Interviewer: The target is an RNA-binding protein from unclassified Betaproteobacteria, and the sequence may be only one domain of it.
Target sequence: MKSLAGCGDAASLRSAVSELCAEFGRVTRIDILTMAEAEKRRALCFLRLESAAQERRLMSTLGVPRFGEDVLVVVDLAPATACSG
Starting binder, an antibody Fv (VH, then VL): VH: QVQLQESGPGLVKPSETLSLTCSISGVSISDYLWSWIRQSPGKGLEWIGYIIVNITTQYNPSLKSRLTISVDTSKNQFSLKITSVTAADTAVYYCASGPLPDKLGLQYWGQGTPVTVSS VL: EIVLTQSPATLSVSPGGRASLSCRASQSVDNYLSWYQQKPGQAPRLVIYGASNRATDISPRFSGSRSGTDFNLTISRMQSGDFAVYFCQQFHNGLITFGQGTKLEIK

Modelled complex:
Amino acid sequence: MKSLAGCGDAASLRSAVSELCAEFGRVTRIDILTMAEAEKRRALCFLRLESAAQERRLMSTLGVPRFGEDVLVVVDLAPATACSG
Amino acid sequence: QVQLQESGPGLVKPSETLSLTCSISGVSISDYLWSWIRQSPGKGLEWIGYIIVNITTQYNPSLKSRLTISVDTSKNQFSLKITSVTAADTAVYYCASGPLPDKLGLQYWGQGTPVTVSS
Amino acid sequence: EIVLTQSPATLSVSPGGRASLSCRASQSVDNYLSWYQQKPGQAPRLVIYGASNRATDISPRFSGSRSGTDFNLTISRMQSGDFAVYFCQQFHNGLITFGQGTKLEIK
């Protein structure tokens, strides 16, 4: 969770999520949907790892849900300044 | 096989509420993005809004004050209400969907239902 | 608001020919751009998503490309079923907009 703090755009977040997930398995796909909701910005990260077992461990460790076939991570984005991933 | 079908009245009086329902088969409504889009000769294709169940609802900002999108998961349906309609709301209305918005675009579409706003 | 401007408004191509349709975004939309085909009386049909990926069951005669904010749909060896209206659509920052369409007609 803390490693995603300060991300300000989808490209930076893609890198940070990949690094965060590395201990669980290789990320085979990330799709990020960013959106502005009222005064804040959010990102929905839809991701897959190499196996369902890796995904289940990721979900249980981070407390994040599944959406369809993907693991979904919802992130509050920082203001549109740099995220060093 | 995923199938979508729009239903609702084809004629609505000005100032009243347009109400449409999309019935879904072949996939759970909780698994995809579900969108309403309309098409008119003057404006072409116009996105109205979408829902991702239990996550977010997003509306076209130009229409947002008049829109409600809702879901009935037990019937595998989602609905559109547009209040205070005018002739500008006359269009063919589509429901459309895909498993993720940016991976596959809107893969699945209903056949469309024409709605006329007229006295 | 992100505006998608399609050009030309109408494009005439002989059967067997090659068509190139343009969509320009008013600001960056990353790769979140899709192309749809629509024939009279029918719903739009997804042909390209993510700028360059063909949708399910779409002929390899269709290809999409991106250069910055400029996107193109190319159709080679035009067949009768390819003459239709084509729309681009963006999905950046949680909002959707469509281009105004390009009519692809037989020359």

Designer: Every structure and every verdict on binding here comes from computation, not from a measurement. Residues are numbered sequentially along each chain.

Interviewer: Start with heavy-chain K103N, in CDR-H3. The starting design is the template, and its Lys103 has no steady contact with the target. Does this edit weaken or strengthen the grip on the target?

Designer: Neither; the predicted grip is essentially unchanged, so the template stays. Asn103 finds no steady contact either. Small contacts appear elsewhere, including a salt bridge from light-chain Asp30 to target Arg14, but they bring no predicted gain.

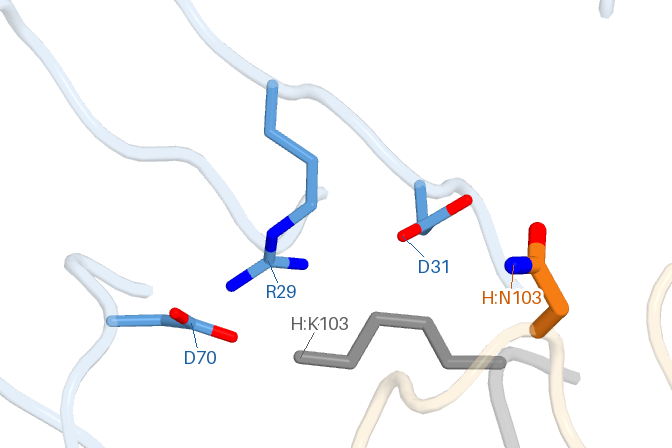
Heavy-chain K103N near target Arg29, Asp31 and Asp70, with the old side chain in gray, the new one in orange and the target's residues in blue. Only one of the repeated predictions is pictured each time, with dashes for its possible hydrogen bonds; the description keeps to bonds found in a majority of the models.

Interviewer: Next is heavy-chain L100P, also in CDR-H3. Leu100 packs against target Phe46. Does this variant hold on to the target more tightly?

Designer: Seemingly yes, by prediction, and L100P is carried into the template. Pro100 still packs against target Phe46, and the backbone of heavy-chain Ile55 gains a hydrogen bond to target Arg42. Proline is nonpolar like leucine, which fits the kept contact, but the contacts alone don't fully explain the gain.

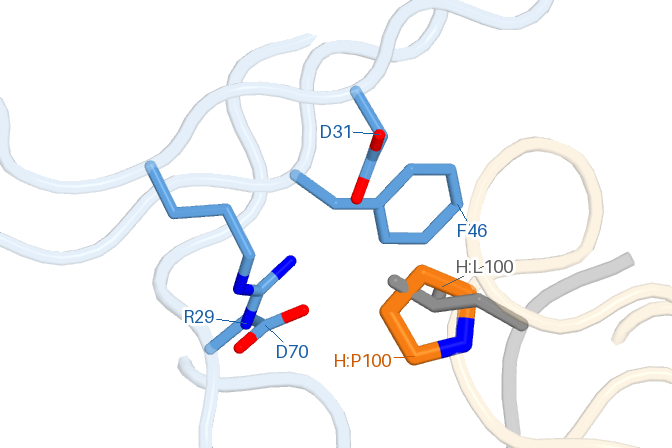
Heavy-chain L100P beside target Arg29, Asp31, Phe46 and Asp70.

Interviewer: Now a pair: heavy-chain I52F/light-chain G94A. Ile52, in CDR-H2, packs on target Phe67. Gly94, in CDR-L3, shares a backbone-to-backbone hydrogen bond with target Thr34. Tighter, looser, or the same?

Designer: Looser, according to the model, so neither edit is kept. Yet the contacts grow: Phe52 reaches target Leu33, Leu44, Phe46 and Phe67, while Ala94 keeps its backbone bond and adds target Met35. One possible cost is heavy-chain Asp102, now close to target Asp31, since like charges repel. The pair can't be split.

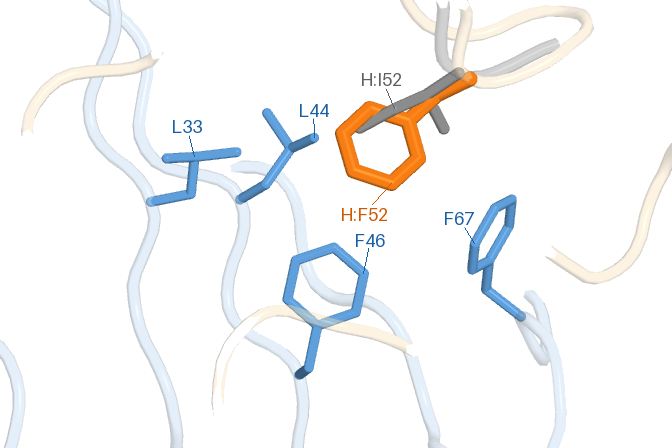
Heavy-chain I52F among target Leu33, Leu44, Phe46 and Phe67.

Interviewer: Consider heavy-chain Q58N/Q107D. Gln58, in CDR-H2, packs on target Met35 and hydrogen-bonds to target Glu37. Gln107, in CDR-H3, has no steady contact. Would you keep this variant or drop it?

Designer: Drop it; binding is predicted to suffer. The model doesn't settle on a trustworthy placement, so no new contacts can be read. Asn58 is shorter than glutamine and may not reach as well, but Q107D came along with it, so the blame stays open.

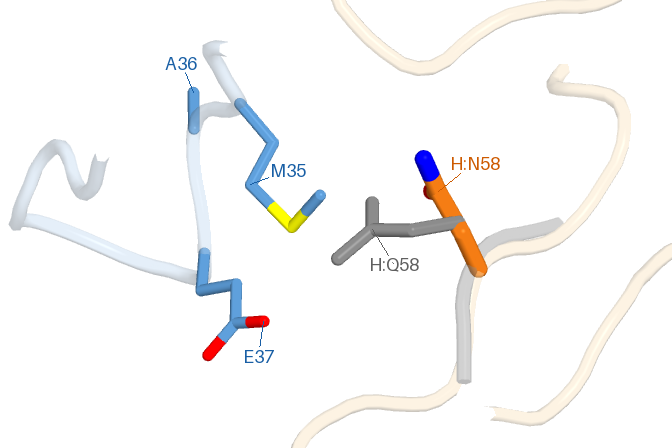
Heavy-chain Q58N beside target Met35, Ala36 and Glu37.

Interviewer: Light-chain G94F changes one residue in CDR-L3. Gly94 offers only its backbone, hydrogen-bonded to the backbone of target Thr34. What is the effect on affinity?

Designer: Predicted affinity decreases, and the template keeps Gly94. Again the modelled placement is too uncertain to read contacts from. Phenylalanine is far bulkier than glycine, so crowding at this close backbone contact is a fair inference.

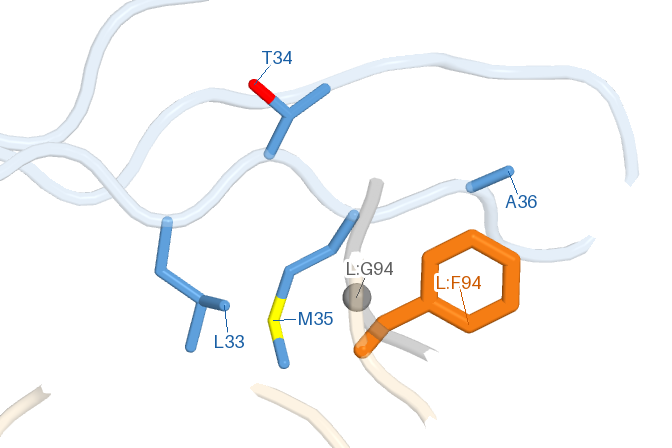
Light-chain G94F near target Leu33, Thr34, Met35 and Ala36.

Interviewer: Then heavy-chain P100E/light-chain N93Q. Pro100 packs on target Phe46, and Asn93, in CDR-L3, hydrogen-bonds to target Thr34. Would ordering this design give me a better binder than I have now?

Designer: No, a much worse one, by prediction. The template is unchanged. The model gives no dependable pose, so the new contacts are unknown. Glu100 would put a negative charge where a nonpolar residue met an aromatic ring, a plausible problem, but N93Q may share the blame.

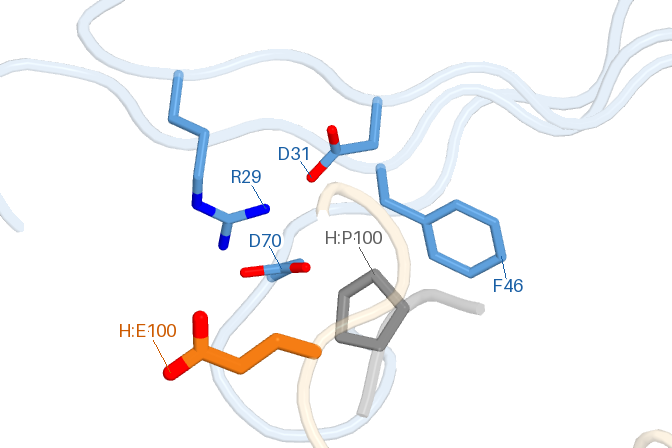
Heavy-chain P100E, laid onto the earlier design's pose, near target Arg29, Asp31, Phe46 and Asp70.

Interviewer: Heavy-chain Y50F/light-chain D30E, please. Tyr50, in CDR-H2, only grazes target Leu33 and Met35; Asp30, in CDR-L1, only grazes target Ala10 and Arg14. Is the grip weakened or strengthened?

Designer: Neither; it is predicted to stay about the same, and the template stands. Phe50 still brushes target Leu33. Glu30 keeps the negative charge on a longer side chain and forms a salt bridge with target Arg14, but that brings no visible benefit in this pair.

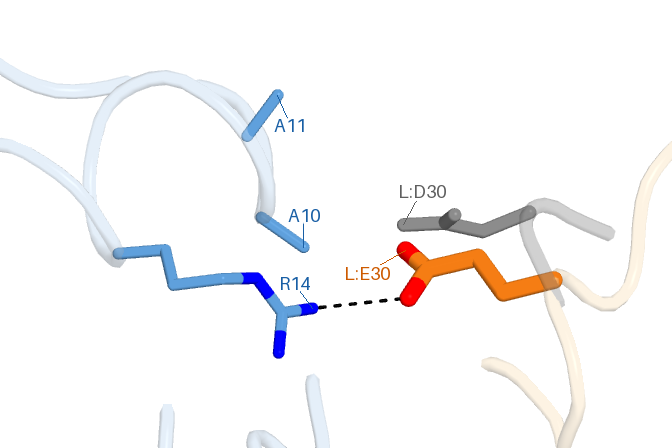
Light-chain D30E near target Ala10, Ala11 and Arg14.

Interviewer: Back to CDR-H3 with heavy-chain P100S/K103G. Pro100 packs on target Phe46. Lys103 lies against target Asp31, but also close to the like charge of target Arg29. Does this variant hold on more tightly?

Designer: Seemingly not; its predicted grip stays similar, and neither edit is carried forward. Ser100 makes only slight contact with target Arg29, and Gly103 with target Arg29 and Asp31. Losing the packing on Phe46 might be expected to cost something. Removing the Lys-Arg repulsion may offset it.

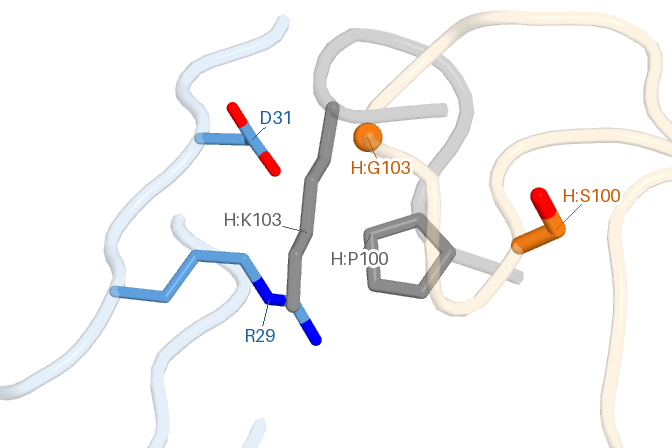
Heavy-chain P100S/K103G near target Arg29 and Asp31, with the old binder laid onto the new pose.

Interviewer: Same loop, heavy-chain P101G/L104F. Pro101 packs on target Phe46, while Leu104 has no steady contact. Tighter, looser, or the same?

Designer: Tighter, as predicted, and both edits join L100P in the template. Gly101 has little contact, just touching target Arg29 and Asp31. Phe104 now packs on target Asp31, Leu33 and Phe46. A large aromatic side chain suits the nonpolar Leu33 and Phe46, which probably helps, though the two edits aren't tested apart.

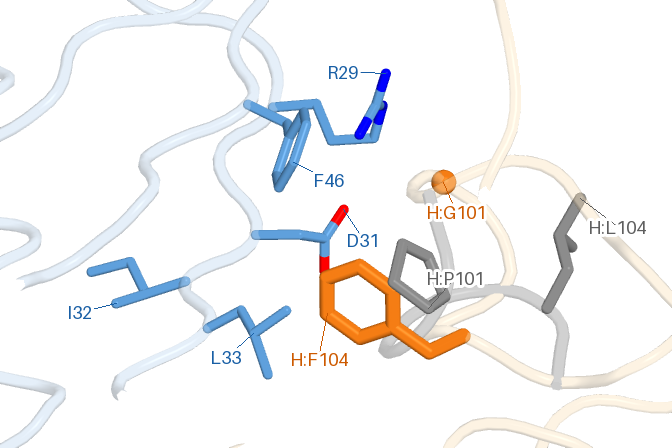
Heavy-chain P101G/L104F near target Arg29, Asp31, Ile32, Leu33 and Phe46, with the old binder laid onto the new pose.

Interviewer: Now heavy-chain I52R/light-chain Y32F. Ile52 packs on target Phe67. Tyr32, in CDR-L1, hydrogen-bonds to target Arg14 and to the backbone of target Ile32. Keep it or drop it?

Designer: Drop it; binding is predicted to suffer badly. No reliable pose emerges, so the new contacts can't be described. Phenylalanine lacks tyrosine's hydroxyl and can't replace those side-chain hydrogen bonds, a likely part of the loss. How much I52R adds is unknown.

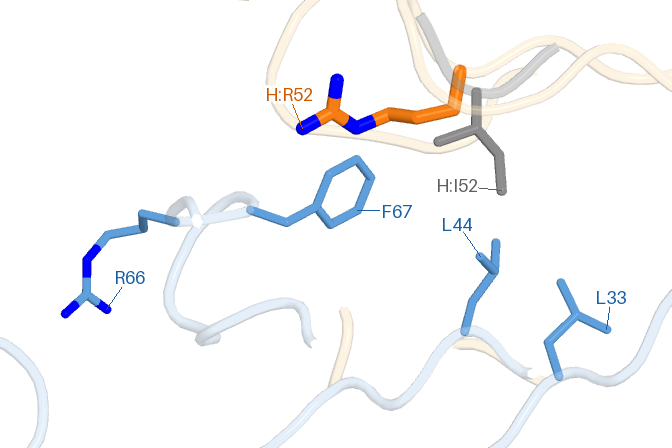
Heavy-chain I52R, laid onto the earlier design's pose, near target Leu33, Leu44, Arg66 and Phe67.

Interviewer: Two tryptophans next: light-chain Y32W/F91W. Tyr32 has the same hydrogen bonds to target Arg14 and the Ile32 backbone, and Phe91, in CDR-L3, packs on target Leu33. What happens to affinity?

Designer: It decreases sharply in the prediction, and the template keeps both old residues. Trp32 packs on target Ile32 and Leu33, and Trp91 still packs on Leu33, but Tyr32's hydrogen bonds are gone. Heavy-chain Asp31 also leaves target Gly68. The added nonpolar contact apparently doesn't repay the lost polar ones.

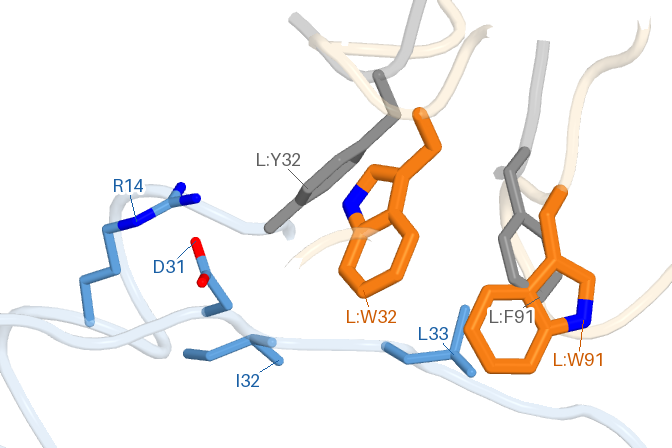
Light-chain Y32W/F91W near target Arg14, Asp31, Ile32 and Leu33.

Interviewer: Heavy-chain G101Y/light-chain F91I, then. Gly101 makes only faint contact with target Arg29 and Asp31, and Phe91 packs on target Leu33. Would ordering this give me a better binder than I have now?

Designer: Yes, a better binder, by prediction, and both edits enter the template. Tyr101 packs on target Arg29, Ile91 keeps the packing on target Leu33, and heavy-chain Phe104 also reaches target Ile32. Isoleucine is nonpolar, so it suits Leu33, but this design alone can't say which edit matters.

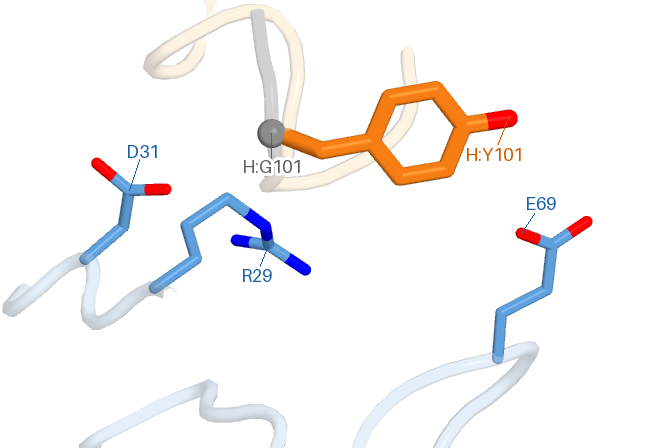
Heavy-chain G101Y near target Arg29, Asp31 and Glu69.

Interviewer: Try heavy-chain S30I, in CDR-H1. Ser30 has only marginal contact with target Phe67. Does the edit weaken or strengthen the grip?

Designer: Neither, in the model; the grip is about the same and the template stays. Ile30 also makes just marginal contact with target Phe67. The larger nonpolar side chain seems to gain no real foothold there.

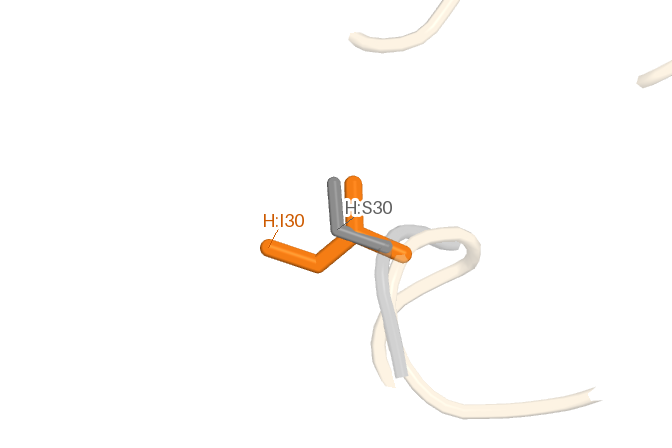
Heavy-chain S30I, with no target residue close enough to be drawn.

Interviewer: Heavy-chain P100Y is a single edit. In the current template, Pro100 packs on target Phe46 and Phe67. Does the variant hold on more tightly?

Designer: Seemingly not; its predicted grip loosens greatly, and Pro100 stays. Tyr100 moves to target Asp70, packing on it and hydrogen-bonding to it. Heavy-chain Phe104 no longer packs on target Asp31, and light-chain Tyr32 loses its hydrogen bond there. Giving up nonpolar packing for one polar contact looks like a poor trade.

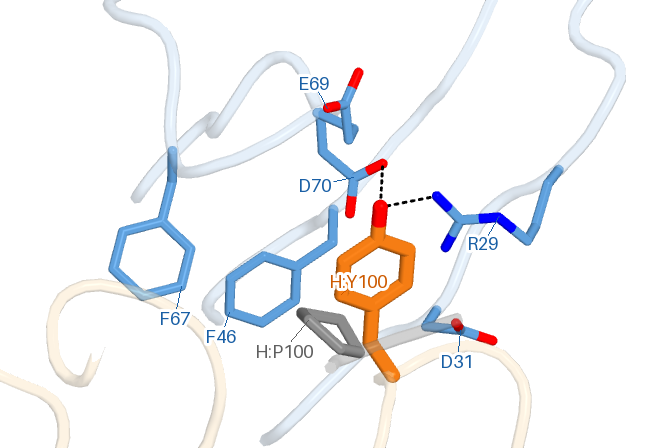
Heavy-chain P100Y near target Arg29, Asp31, Phe46, Phe67, Glu69 and Asp70.

Interviewer: And heavy-chain P100Y/K103R? Pro100 has that same packing on target Phe46 and Phe67, and Lys103 forms a salt bridge with target Asp31. Tighter, looser, or the same?

Designer: Much looser, by prediction; the template is unchanged. Arg103 keeps the positive charge and the salt bridge with target Asp31, and packs on it too. Tyr100 has no steady contact. Since P100Y alone is already predicted to be far worse, it probably accounts for much of this loss.

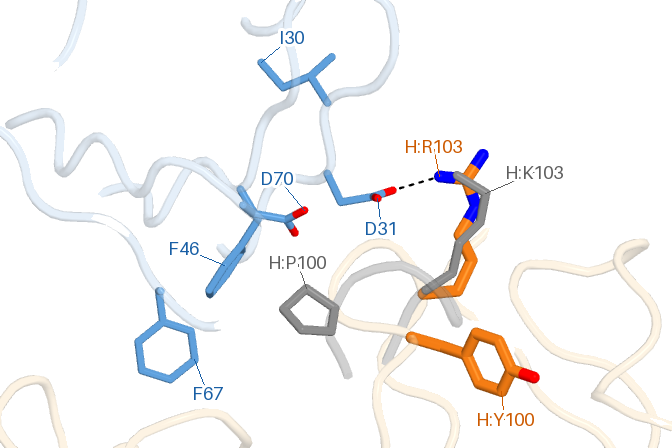
Heavy-chain P100Y/K103R near target Ile30, Asp31, Phe46, Phe67 and Asp70.

Interviewer: Light-chain Y32E stands alone. Tyr32 now hydrogen-bonds to target Asp31 and to the backbone of target Ile32. Would you keep the variant or drop it?

Designer: Drop it; the predicted loss is large. Glu32 has no steady contact. Heavy-chain Tyr101 shifts from target Arg29 to Asp31 and Phe46, and Ile55 trades its backbone bond to target Arg42 for packing on Phe67. The likely reason is charge: glutamate and target Asp31 are both negative.

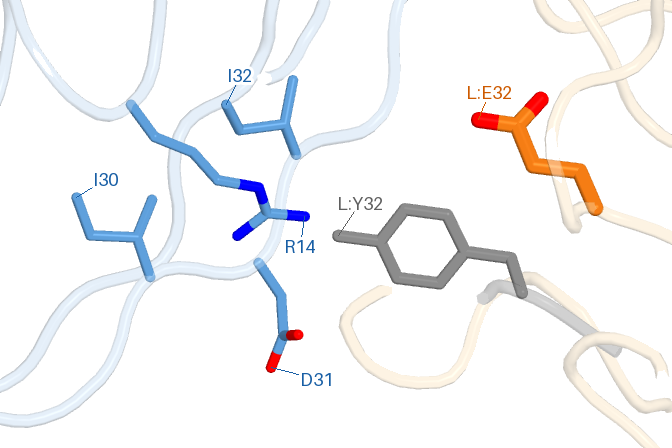
Light-chain Y32E near target Arg14, Ile30, Asp31 and Ile32.

Interviewer: Heavy-chain Y101W/light-chain Y32W. Tyr101 packs on target Arg29; Tyr32 hydrogen-bonds to target Asp31 and the Ile32 backbone. What is the effect on affinity?

Designer: A large predicted decrease, so neither edit is kept. Trp101 packs on target Glu69 instead, and Trp32 packs on target Asp31 and Ile32 without the hydrogen bonds. Phe104 loses its packing on those same two residues, and light-chain Asp30 loses its salt bridge to target Arg14. Losing Tyr32's polar contacts probably matters, but the edits aren't separated.

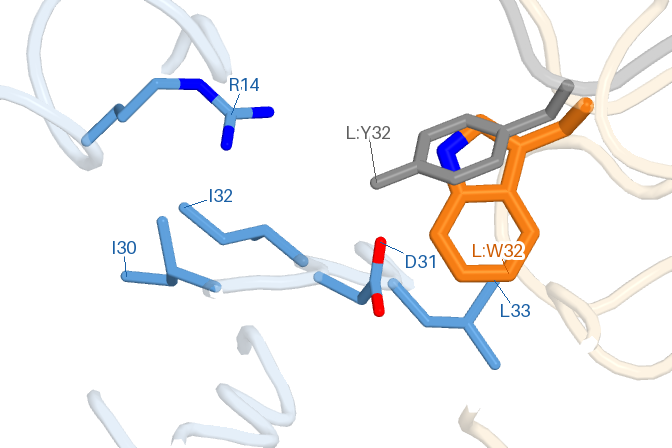
Light-chain Y32W near target Arg14, Ile30, Asp31, Ile32 and Leu33.

Interviewer: What about heavy-chain Y101G, which removes the side chain that packs on target Arg29? Would ordering it give me a better binder than I have now?

Designer: No, an equivalent one, by prediction, and the template stays. Gly101 has only light contact with target Arg29 and Asp31, while heavy-chain Gln58 gains packing on target Met35. Tyr101 therefore seems to add little, which hints that light-chain F91I brought much of the gain when the two arrived together.

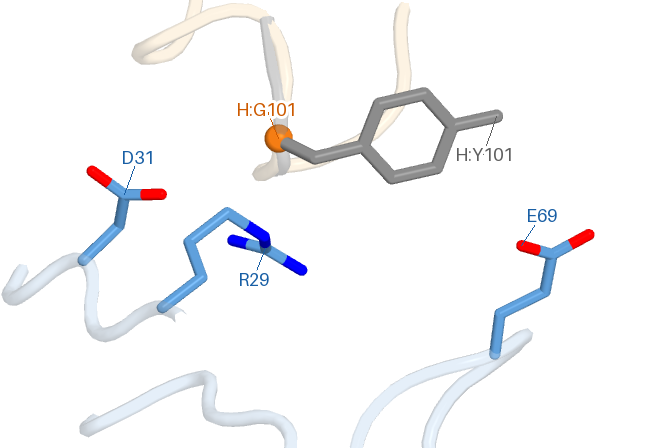
Heavy-chain Y101G near target Arg29, Asp31 and Glu69.

Interviewer: So where does the template end up?

Designer: The best design carries heavy-chain L100P/P101Y/L104F and light-chain F91I, and it is predicted to bind far better than the start.
Final sequence: VH: QVQLQESGPGLVKPSETLSLTCSISGVSISDYLWSWIRQSPGKGLEWIGYIIVNITTQYNPSLKSRLTISVDTSKNQFSLKITSVTAADTAVYYCASGPPYDKFGLQYWGQGTPVTVSS VL: EIVLTQSPATLSVSPGGRASLSCRASQSVDNYLSWYQQKPGQAPRLVIYGASNRATDISPRFSGSRSGTDFNLTISRMQSGDFAVYFCQQIHNGLITFGQGTKLEIK

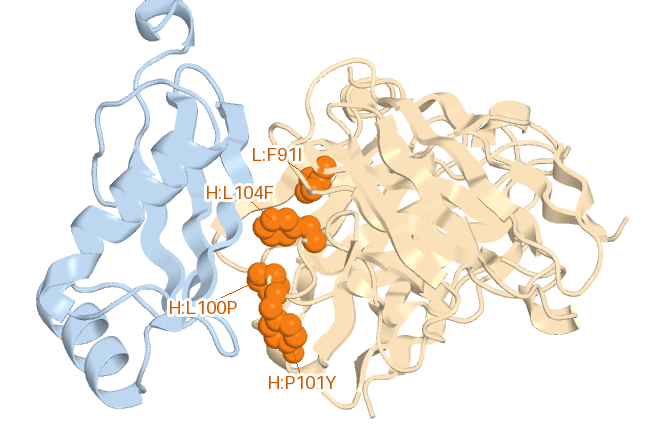
The whole final complex, with the target in pale blue, the binder in pale orange and the side chains that differ from the start as orange spheres.

Interviewer: What does this target want from a binder?

Designer: The predictions favor nonpolar side chains over its nonpolar patch. At heavy-chain 100, proline does best, serine is tolerated alongside K103G, and tyrosine should be avoided; glutamate looks bad too, though tested only in a pair. Phenylalanine at heavy-chain 104 covers target Ile32, Leu33 and Phe46, though it arrived with P101G. Isoleucine suits heavy-chain 52, where phenylalanine and arginine appear only in losing pairs, and light-chain 91, over target Leu33.

Light-chain 32 calls for tyrosine, with its hydrogen bonds. Glutamate fails there alone, and the phenylalanine and tryptophan designs all fail in pairs. Light-chain 94 favors glycine: phenylalanine is worse alone, alanine in a pair. Heavy-chain Gln58 is worth keeping for target Glu37, with less certainty.

Heavy-chain 30 and 101 look forgiving, though tryptophan at 101 is untested alone. So does heavy-chain 103, where lysine can still pair with target Asp31. Above all, the predictions advise against putting negative charge near that aspartate, or trading Tyr32's hydrogen bonds for bulk.